Engineer: The target is prefoldin subunit 4 from Trypanosoma, possibly one domain of it: MSLLKGKEVEVTQDDQRRICIFARMHRRRKELTATITRLKEQAAKLSDASDELMIADGAMYLFGETFVAIDNDEAGEWLAKEQAQLQRDQETTEEELKLVESQLSDLKAKLYASLGSQVYLEDE
The starting nanobody, numbered sequentially from its first residue: QVQLQESGGGLVQAGGSLRLSCVASGRISDGYLMVWFRQAPGKERKFVAAIADGVILYAESVKGRFTISRDNAKNTVHLQMNSLKPEDTAVYYCHSYDEDTEEDYWGKGTQVTVSS

Co-folded model of the target and the binder:
């Protein structure tokens, strides 16, 4: 490991590879974050539907993009299954996100040590 | 094979601005990384700034004064250089690294001269 002198350094081939890997992991992080946001929005809609079931008679329920009137006992059972599936999907996605964020942190540290440069993220 | 062509260099007074461009022609196999280097007379070639998809790095000496950006529609990378100092005088080189082929491509350079 060489000591950095001054503020201008050569970019090694390992540094070039790390930048490329960081860019790929950054894209994956954006994808996972968007997925988590979507899952949370769907979970909120199902929670609202479950709350309405507790006080409504003959409520309309969402099946895909279609609203259907069904029996309250069957609707409650269906809603519980959907909520459980969304929870599992969210947990799986959050777990992958944690791994990706750990890899990004490691790559940032290595790039800083090699180049003395902060990694900045551009919006598109 | 890939050709890189820099433009936008010239003579400018200290405190002034220049905008460099690097146009890539030919095919780069899914290459993401474009780098600006500079070389002052009698010195080694040094890193200035790098851009990959969504990720940017700057040398500390230019942070806050230089901005790197990419125009994907034109296969062009820009380096906006503000608050120029005589120490920024150098030949500026555009460099592309293709991760898939592990090949390096260099432009011929463009001279930037900052007078006091």
């Amino acid at each position: 490991m060489s000591l950095l002198k001054g503020k201008e350094v050569e970019v090694t081939q390992d540094d070039q590879r790390r930048i490329c890997i960081f860019a790929r992991m950054h894209r994956r992080r954006k994808e996972l974050t968007a997925t988590i946001t979507r899952l949370k929005e769907q979970a909120a809609k199902l929670s609202d539907a479950s709350d309405e079931l507790m006080i409504a008679d003959g409520a309309m329920y969402l099946f895909g993009e279609t609203f259907v009137a069904i029996d309250n006992d069957e609707a409650g059972e269906w809603l519980a299954k959907e909520q459980a599936q969304l929870q599992r999907d969210q947990e799986t996605t959050e777990e992958e996100l944690k791994l990706v964020e750990s890899q990004l942190s490691d790559l940032k540290a290595k790039l800083y040590a090699s180049l003395g440069s902060q990694v900045y993220l551009e919006d598109e | 094979q890939v050709q890189l062509q820099e433009s936008g260099g010239g003579l400018v007074q200290a405190g002034g601005s220049l905008r460099l461009s690097c146009v890539a022609s030919g095919r780069i196999s899914d290459g993401y990384l474009m780098v600006w280097f500079r070389q002052a007379p009698g010195k080694e070639r040094k890193f200035v700034a790098a851009i990959a998809d969504g990720v940017i790095l700057y040398a500390e000496s230019v942070k806050g004064r230089f901005t790197i950006s990419r125009d994907n529609a034109k296969n062009t990378v820009h380096l906006q250089m503000n608050s120029l100092k005589p120490e920024d005088t150098a030949v500026y080189y555009c460099h592309s690294y293709d991760e898939d082929t592990e090949e390096d491509y260099w432009g011929k350079g463009t001279q930037v001269t900052v007078s006091s």

Analyst: Everything said here about binding is computed, read from modelled complexes and the scores of their interfaces, and none of it is measured.

Engineer: The first step changes two loops: serine in place of Ile56 in CDR2 and glycine in place of Tyr97 in CDR3. Might the double variant be expected to bind the target more poorly?

Analyst: Yes, poorer binding is expected, so the template stays as it is. Ile56 lies against target Glu122 and pairs backbone to backbone with Tyr120; Ser56 pairs with Glu122 instead. Tyr97 covers target Gln13, Gln16 and Cys20, while Gly97 has no side chain to cover anything. That lost surface probably hurts, though the two edits can't be separated.

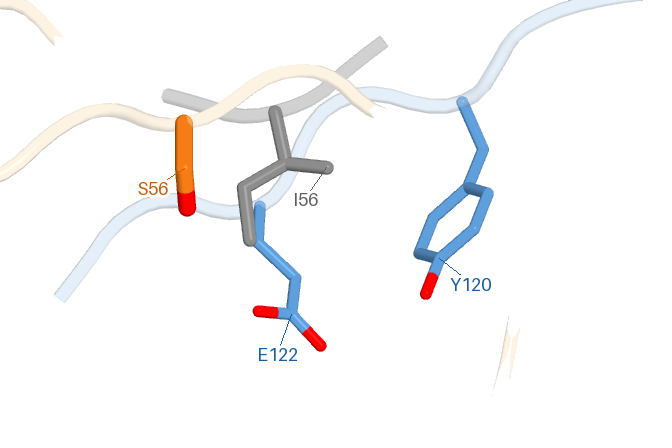
Serine in place of Ile56, near target Tyr120 and Glu122, with the old side chain gray, the new one orange and the target blue. Throughout, dashed lines are the polar contacts of just the one model drawn; a bond that most other predictions lack is treated as absent in the text.

Engineer: Next, phenylalanine in place of Tyr32 in CDR1 and serine in place of Asp104 in CDR3. Does this pair make the binder–target association less stable?

Analyst: Yes, the association is predicted to become less stable, and the template is kept. Neither original residue has a firm contact, and neither replacement gains one. The visible losses are nearby: Glu102 drops its salt bridge with target Arg17, and Tyr97 no longer covers Gln13. How the edits cause that, the contacts don't show.

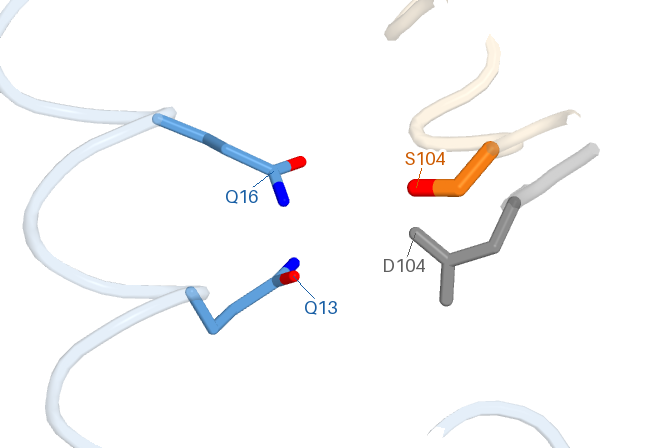
Serine in place of Asp104, near target Gln13 and Gln16.

Engineer: Now tyrosine in place of Gly31 in CDR1 and methionine in place of Tyr58 in CDR2. If we make both edits, do we lose affinity?

Analyst: No, we are predicted to gain it, and this becomes the new template. Gly31 touches nothing steadily; Tyr31 lies over target Ala23, Arg24 and Arg27 and hydrogen-bonds to Arg27. Met58 still rests on Tyr120, now pairs with its backbone and also reaches Glu122, but gives up a backbone hydrogen bond to Ser117. The new tyrosine's added surface is a likely reason, though the edits aren't tested apart.

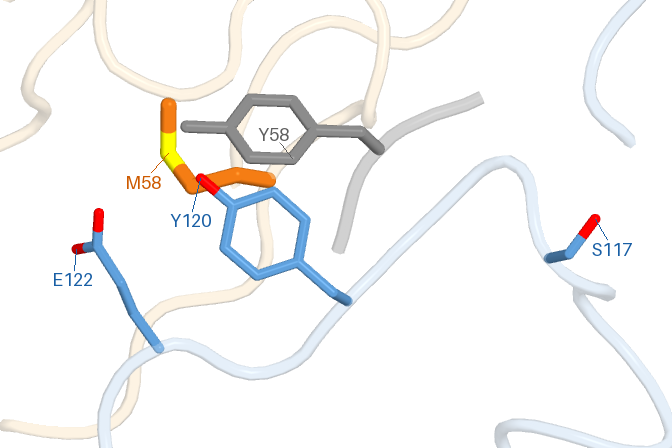
Methionine in place of Tyr58, near target Ser117, Tyr120 and Glu122.

Engineer: On that template, phenylalanine in place of Leu33 in CDR1 and aspartate in place of Glu102 in CDR3. Is binding better after these edits, or not?

Analyst: Not. It's predicted to be much worse, so neither is carried forward. Phe33 keeps Leu33's contacts with target Gln16 and Ile19 and adds Cys20. Glu102, however, holds Arg17 by a salt bridge and Gln13 through its backbone, and Asp102 holds neither. Aspartate has the same charge but is shorter, which may matter. The whole pose also shifts, and Asp53 loses its salt bridge with Arg27.

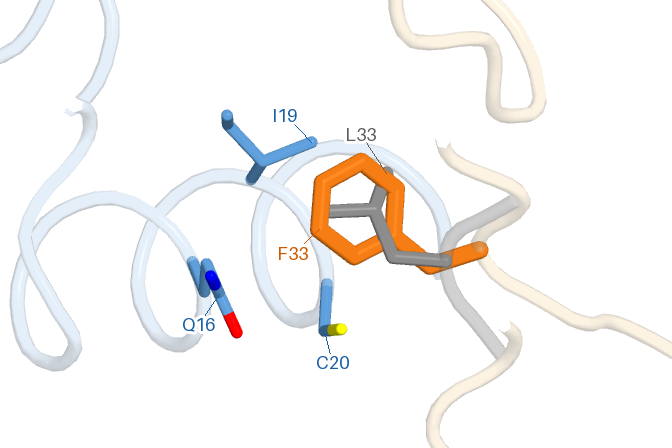
Phenylalanine in place of Leu33, near target Gln16, Ile19 and Cys20.

Engineer: Two CDR3 edits: serine in place of Tyr97 and tyrosine in place of Glu102. Might this variant be expected to bind the target more poorly?

Analyst: Yes, far poorer binding is expected, and the template stands. Ser97 keeps only a hydrogen bond to target Gln16 where Tyr97 covers Gln13, Gln16 and Cys20. Tyr102 finds no steady partner and, being uncharged, can't replace the salt bridge with Arg17. Glu99 loses its salt bridge with Arg24 as well.

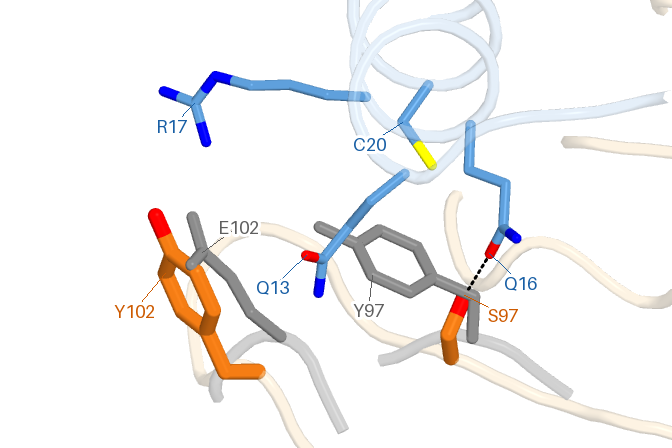
Serine in place of Tyr97 and tyrosine in place of Glu102, near target Gln13, Gln16, Arg17 and Cys20.

Engineer: In CDR2, arginine in place of Ala52 and valine in place of Ile56. Do these make the association less stable?

Analyst: Yes, less stable by prediction, and the template is unchanged. Val56 keeps both of Ile56's contacts with target Glu122. Arg52 reaches Cys20 and Ala23, which small Ala52 only grazes, but it brings a positive charge close to Arg24. That repulsion may be the cost; Tyr31 also loses all its contacts.

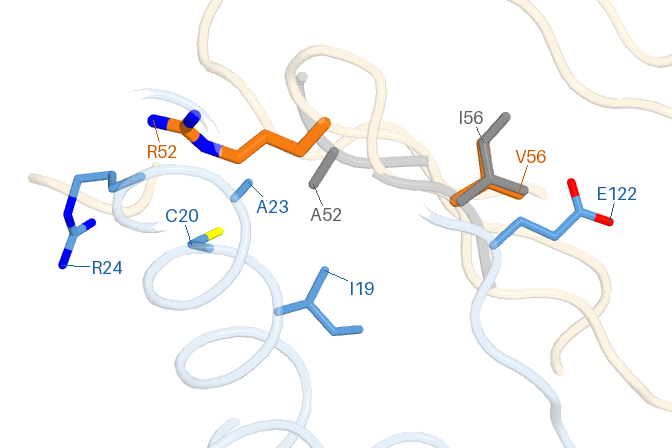
Arginine in place of Ala52 and valine in place of Ile56, near target Ile19, Cys20, Ala23, Arg24 and Glu122.

Engineer: Then aspartate in place of Tyr31 and tyrosine in place of Met58. If we make these edits, do we lose affinity?

Analyst: Yes, affinity is predicted to fall, and both edits are dropped. Asp31 forms a salt bridge with target Arg27 but gives up Tyr31's cover over Ala23 and Arg24. Tyr58 still lies on Tyr120, without the backbone pairing or the contact with Glu122. One inference is that a single charge pair doesn't repay the lost surface.

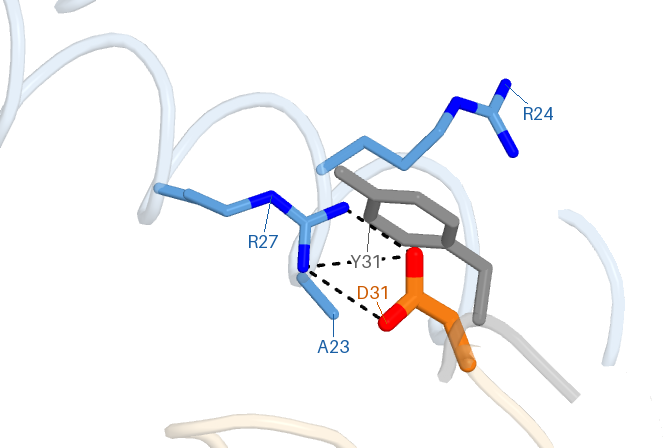
Aspartate in place of Tyr31, near target Ala23, Arg24 and Arg27.

Engineer: Glutamate in place of Asp30 in CDR1, with phenylalanine in place of Tyr97. Is binding better after this, or not?

Analyst: Not better; it's predicted to be about unchanged, and the template stays. Glu30 keeps the salt bridge with target Arg27, as the same charge should allow. Phe97 still covers Gln13 and Gln16, though not Cys20. The ring seems to matter more here than its hydroxyl.

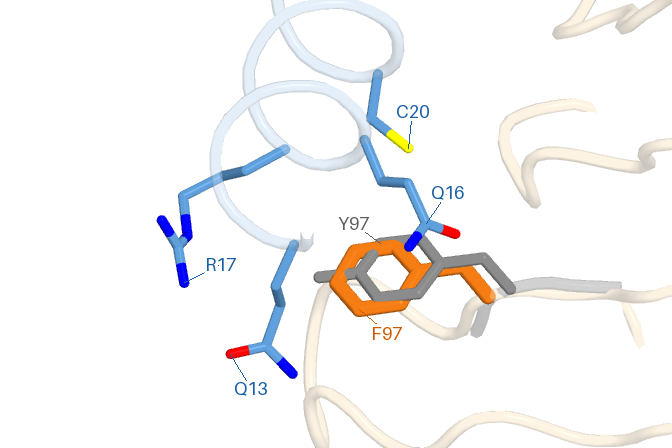
Phenylalanine in place of Tyr97, near target Gln13, Gln16, Arg17 and Cys20.

Engineer: Isoleucine in place of Leu57 in CDR2 and aspartate in place of Glu99 in CDR3. Might this variant be expected to bind more poorly?

Analyst: No; binding should be similar, and the template isn't replaced. Ile57, equally greasy, keeps target Ile19, Val119 and Leu121 and loses only Tyr120. Asp99 retains both the contact with Cys20 and the salt bridge with Arg24. Both swaps preserve the chemistry, which fits the small effect.

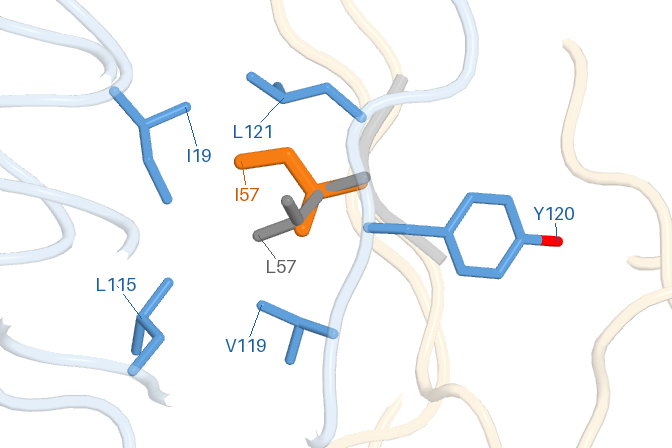
Isoleucine in place of Leu57, near target Ile19, Leu115, Val119, Tyr120 and Leu121.

Engineer: Asparagine in place of Asp30 and lysine in place of Asp53, which sits in CDR2. Does this make the association less stable?

Analyst: Yes, much less stable by prediction, and the template is kept. Asp30 and Asp53 both form salt bridges with target Arg27. Asn30 is neutral and makes no steady contact; Lys53 carries the same charge as the arginine and only grazes it. Losing both negative charges is the likely reason. Tyr31 loses its contacts too.

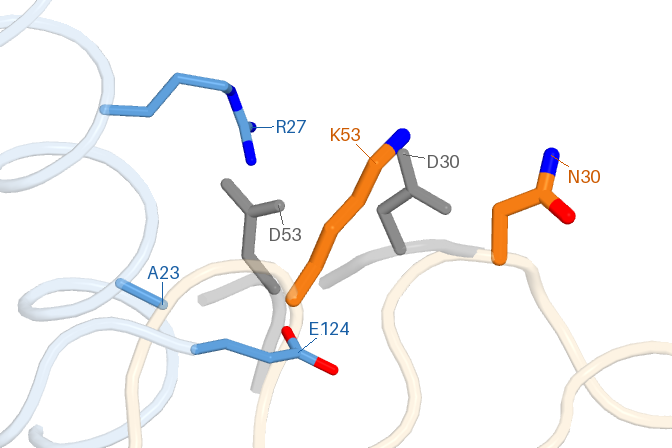
Lysine in place of Asp53 and asparagine in place of Asp30, near target Ala23, Arg27 and Glu124.

Engineer: Back in CDR3, histidine in place of Tyr97 and lysine in place of Glu99. If we make these edits, do we lose affinity?

Analyst: Yes, a fall in affinity is predicted, and the template stays. His97 covers only target Gln16. Lys99 still touches Cys20 and adds Ile21, but it swaps a salt bridge with Arg24 for two like charges side by side. Asp100 picks up a bridge to Arg24, evidently not enough to compensate.

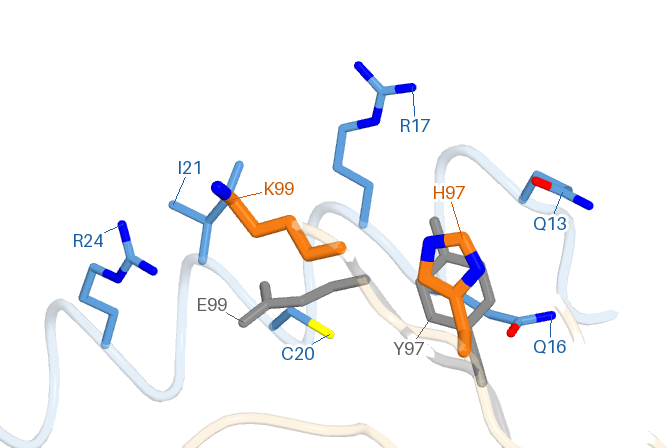
Lysine in place of Glu99 and histidine in place of Tyr97, near target Gln13, Gln16, Arg17, Cys20, Ile21 and Arg24.

Engineer: Tyrosine in place of Leu33 and methionine in place of Tyr97. Is binding better, or not?

Analyst: Not. It's predicted to be worse, and neither edit is kept. Tyr33 holds target Gln16 and Ile19 and adds Cys20, whereas Met97 keeps only Gln16 from Tyr97's set. The pose shifts, and Tyr31 loses Ala23 and its hydrogen bond to Arg27. The bulkier residue at 33 may disturb the fit, but the pairing leaves that open.

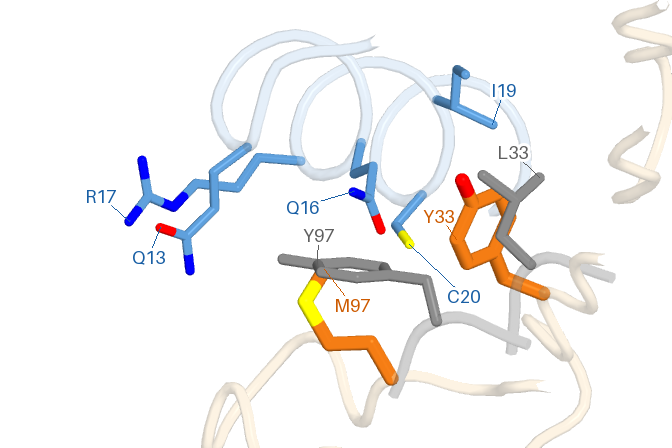
Tyrosine in place of Leu33 and methionine in place of Tyr97, near target Gln13, Gln16, Arg17, Ile19 and Cys20.

Engineer: Valine in place of Leu57 and tryptophan in place of Glu102. Might this variant be expected to bind the target more poorly?

Analyst: Yes, poorer binding is expected, so the template remains. The smaller Val57 keeps target Ile19 and Val119 but loses Tyr120 and Leu121. Trp102 lies on Arg17 without the salt bridge, and the backbone hydrogen bond to Gln13 goes. Either loss could contribute.

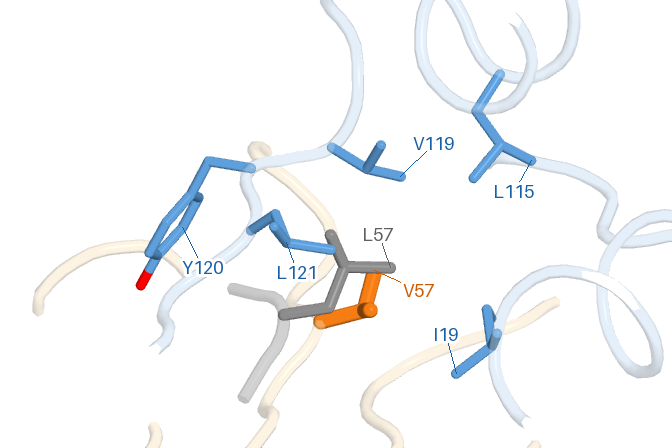
Valine in place of Leu57, near target Ile19, Leu115, Val119, Tyr120 and Leu121.

Engineer: Two CDR2 edits: isoleucine in place of Ala52 and leucine in place of Ala59. Does the pair make the association less stable?

Analyst: No, it is predicted to become more stable, and this is the new template. Ala52 and Ala59 only graze the target. Ile52 settles on Cys20 and Ala23, and Leu59 on Gln118. Larger greasy side chains bury more surface, a plausible reason for the gain. The cost is small: Tyr31 leaves Ala23 and Lys46 leaves Glu8.

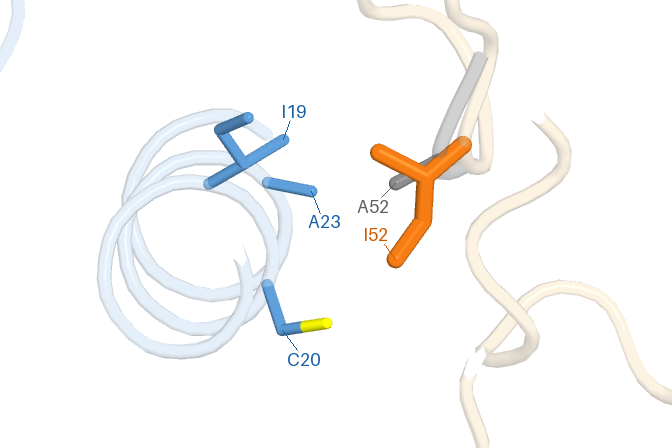
Isoleucine in place of Ala52, near target Ile19, Cys20 and Ala23.

Engineer: From there, isoleucine in place of Tyr31 and glycine in place of Leu59. If we make both, do we lose affinity?

Analyst: Yes, a large loss is predicted, and the template stays. The model settles on no trustworthy arrangement for this variant, so there are no new contacts to read. What goes is Tyr31's contact with target Arg24 and hydrogen bond to Arg27, plus Leu59's cover over Gln118. Which loss matters more is unknown.

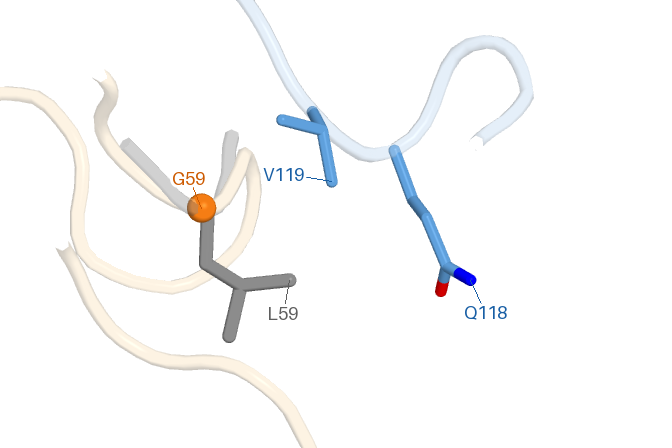
Glycine in place of Leu59, laid onto the earlier design's pose, near target Gln118 and Val119.

Engineer: Isoleucine in place of Met58 and tyrosine in place of Glu99. Is binding better after these edits, or not?

Analyst: Not better; roughly unchanged by prediction, so the template isn't replaced. Ile58 keeps the backbone pairing with target Tyr120 but not the side-chain contact. Tyr99 gives up the salt bridge with Arg24 yet spreads over Arg17, Cys20, Ile21 and Arg24, while Asp100 bridges to Arg24. Broad contact may stand in for charge here.

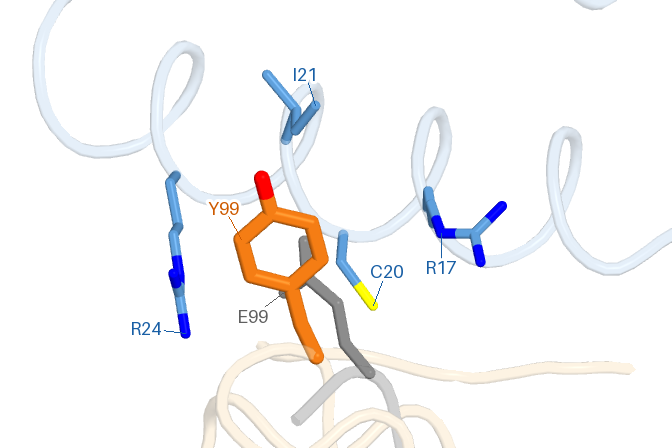
Tyrosine in place of Glu99, near target Arg17, Cys20, Ile21 and Arg24.

Engineer: An earlier pair returns on the current template: aspartate in place of Tyr31 and tyrosine in place of Met58. Might it be expected to bind more poorly?

Analyst: Yes, poorer binding is expected again, and the template holds. This time Asp31 makes no steady contact at all, so Tyr31's hold on target Arg24 and Arg27 simply disappears. Tyr58 keeps the backbone pairing with Tyr120 but not the side-chain contact. The pair fails in both settings, still without showing which edit weighs more.

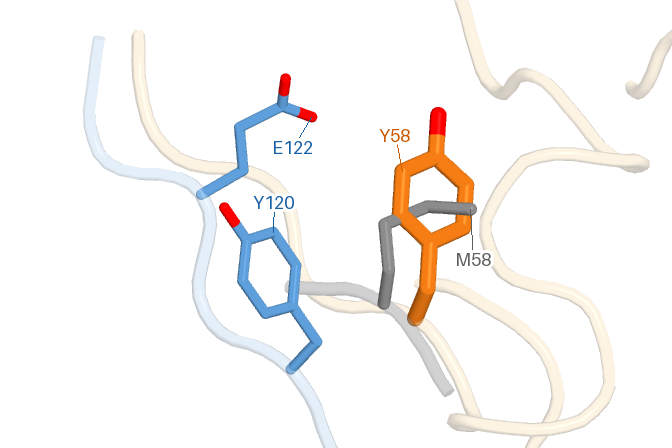
Tyrosine in place of Met58, near target Tyr120 and Glu122.

Engineer: Asparagine in place of Tyr97 and arginine in place of Glu99. Does this make the association less stable?

Analyst: Yes, far less stable by prediction, and both edits are discarded. Asn97 touches nothing steadily, so the cover over target Gln13, Gln16 and Cys20 goes. Arg99 faces Arg24 with the same charge and barely meets it. Lost surface and lost charge pairing both plausibly count.

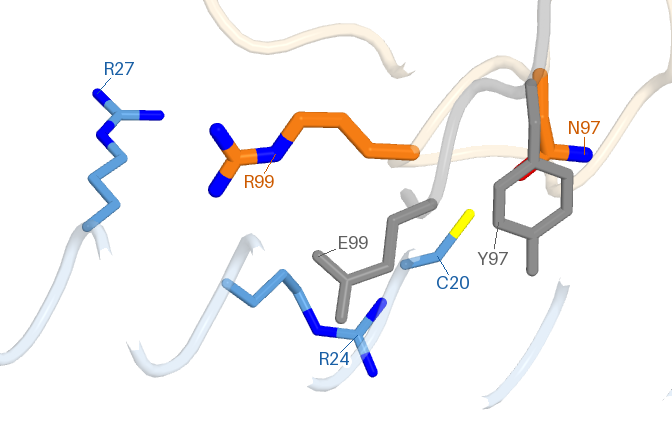
Arginine in place of Glu99 and asparagine in place of Tyr97, with the old binder laid onto the new pose, near target Cys20, Arg24 and Arg27.

Engineer: Four edits together: aspartate in place of Tyr32, alanine in place of Ile52, aspartate in place of Glu99 and asparagine in place of Asp104. If we make them, do we lose affinity?

Analyst: No, we are predicted to gain it, and the result becomes the template. Asp32 makes no steady contact, and Ala52 returns to grazing the target. Asp99 keeps target Cys20 and the salt bridge with Arg24. Asn104 hydrogen-bonds to both Gln13 and Gln16, where Asp104 reaches only Gln16; that may help, but no single edit can take the credit. Tyr31 also regains Ala23.

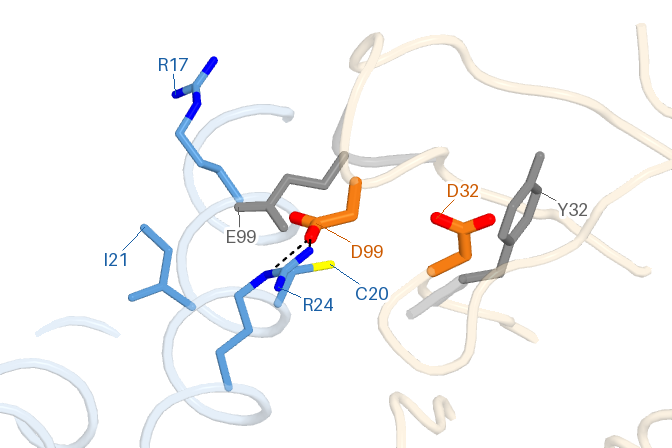
Aspartate in place of Glu99 and in place of Tyr32, near target Arg17, Cys20, Ile21 and Arg24.

Engineer: Which design is the best overall, then?

Analyst: This last one, predicted to bind far better than the start. It differs by Tyr31, Asp32, Met58, Leu59, Asp99 and Asn104: QVQLQESGGGLVQAGGSLRLSCVASGRISDYDLMVWFRQAPGKERKFVAAIADGVILMLESVKGRFTISRDNAKNTVHLQMNSLKPEDTAVYYCHSYDDDTEENYWGKGTQVTVSS

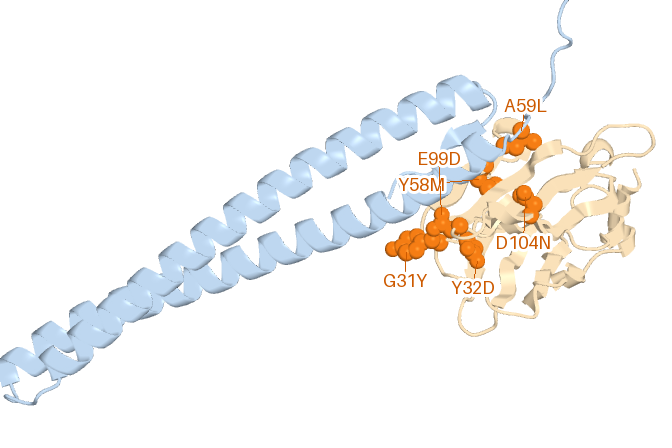
The whole final complex, target pale blue and binder pale orange, with side chains that differ from the start as orange spheres.

Engineer: What does this target want from a binder?

Analyst: The predictions favor three things. First, negative charge facing the target's arginines. Asp30 and Asp53 answer Arg27, residue 99 answers Arg24 and Glu102 answers Arg17. Glutamate serves about as well at 30, and either acid serves at 99, where tyrosine also seems tolerable. At 102, aspartate, tyrosine and tryptophan all appear in losing pairs, so glutamate is the safe choice. Lysine or arginine near these arginines is best avoided.

Second, a broad ring at 97 over Gln13, Gln16 and Cys20. Tyrosine or phenylalanine suits; glycine, serine, asparagine, histidine and methionine all come in losing combinations. Tyr31 plays a similar part over Ala23, Arg24 and Arg27, and its replacements by aspartate or isoleucine also lose, always alongside another edit.

Third, greasy side chains of the right size along CDR2 and its edge. Leucine or isoleucine fits at 57 against Ile19 and Val119, methionine or isoleucine at 58 by Tyr120, and leucine at 59 on Gln118. Leu33 is best left alone, since both larger replacements come with a shifted pose. Position 52 accepts alanine or isoleucine, but arginine there is in a losing pair. At 104, asparagine can hydrogen-bond to the two glutamines. Since most edits come in groups, the lessons for single positions remain tentative.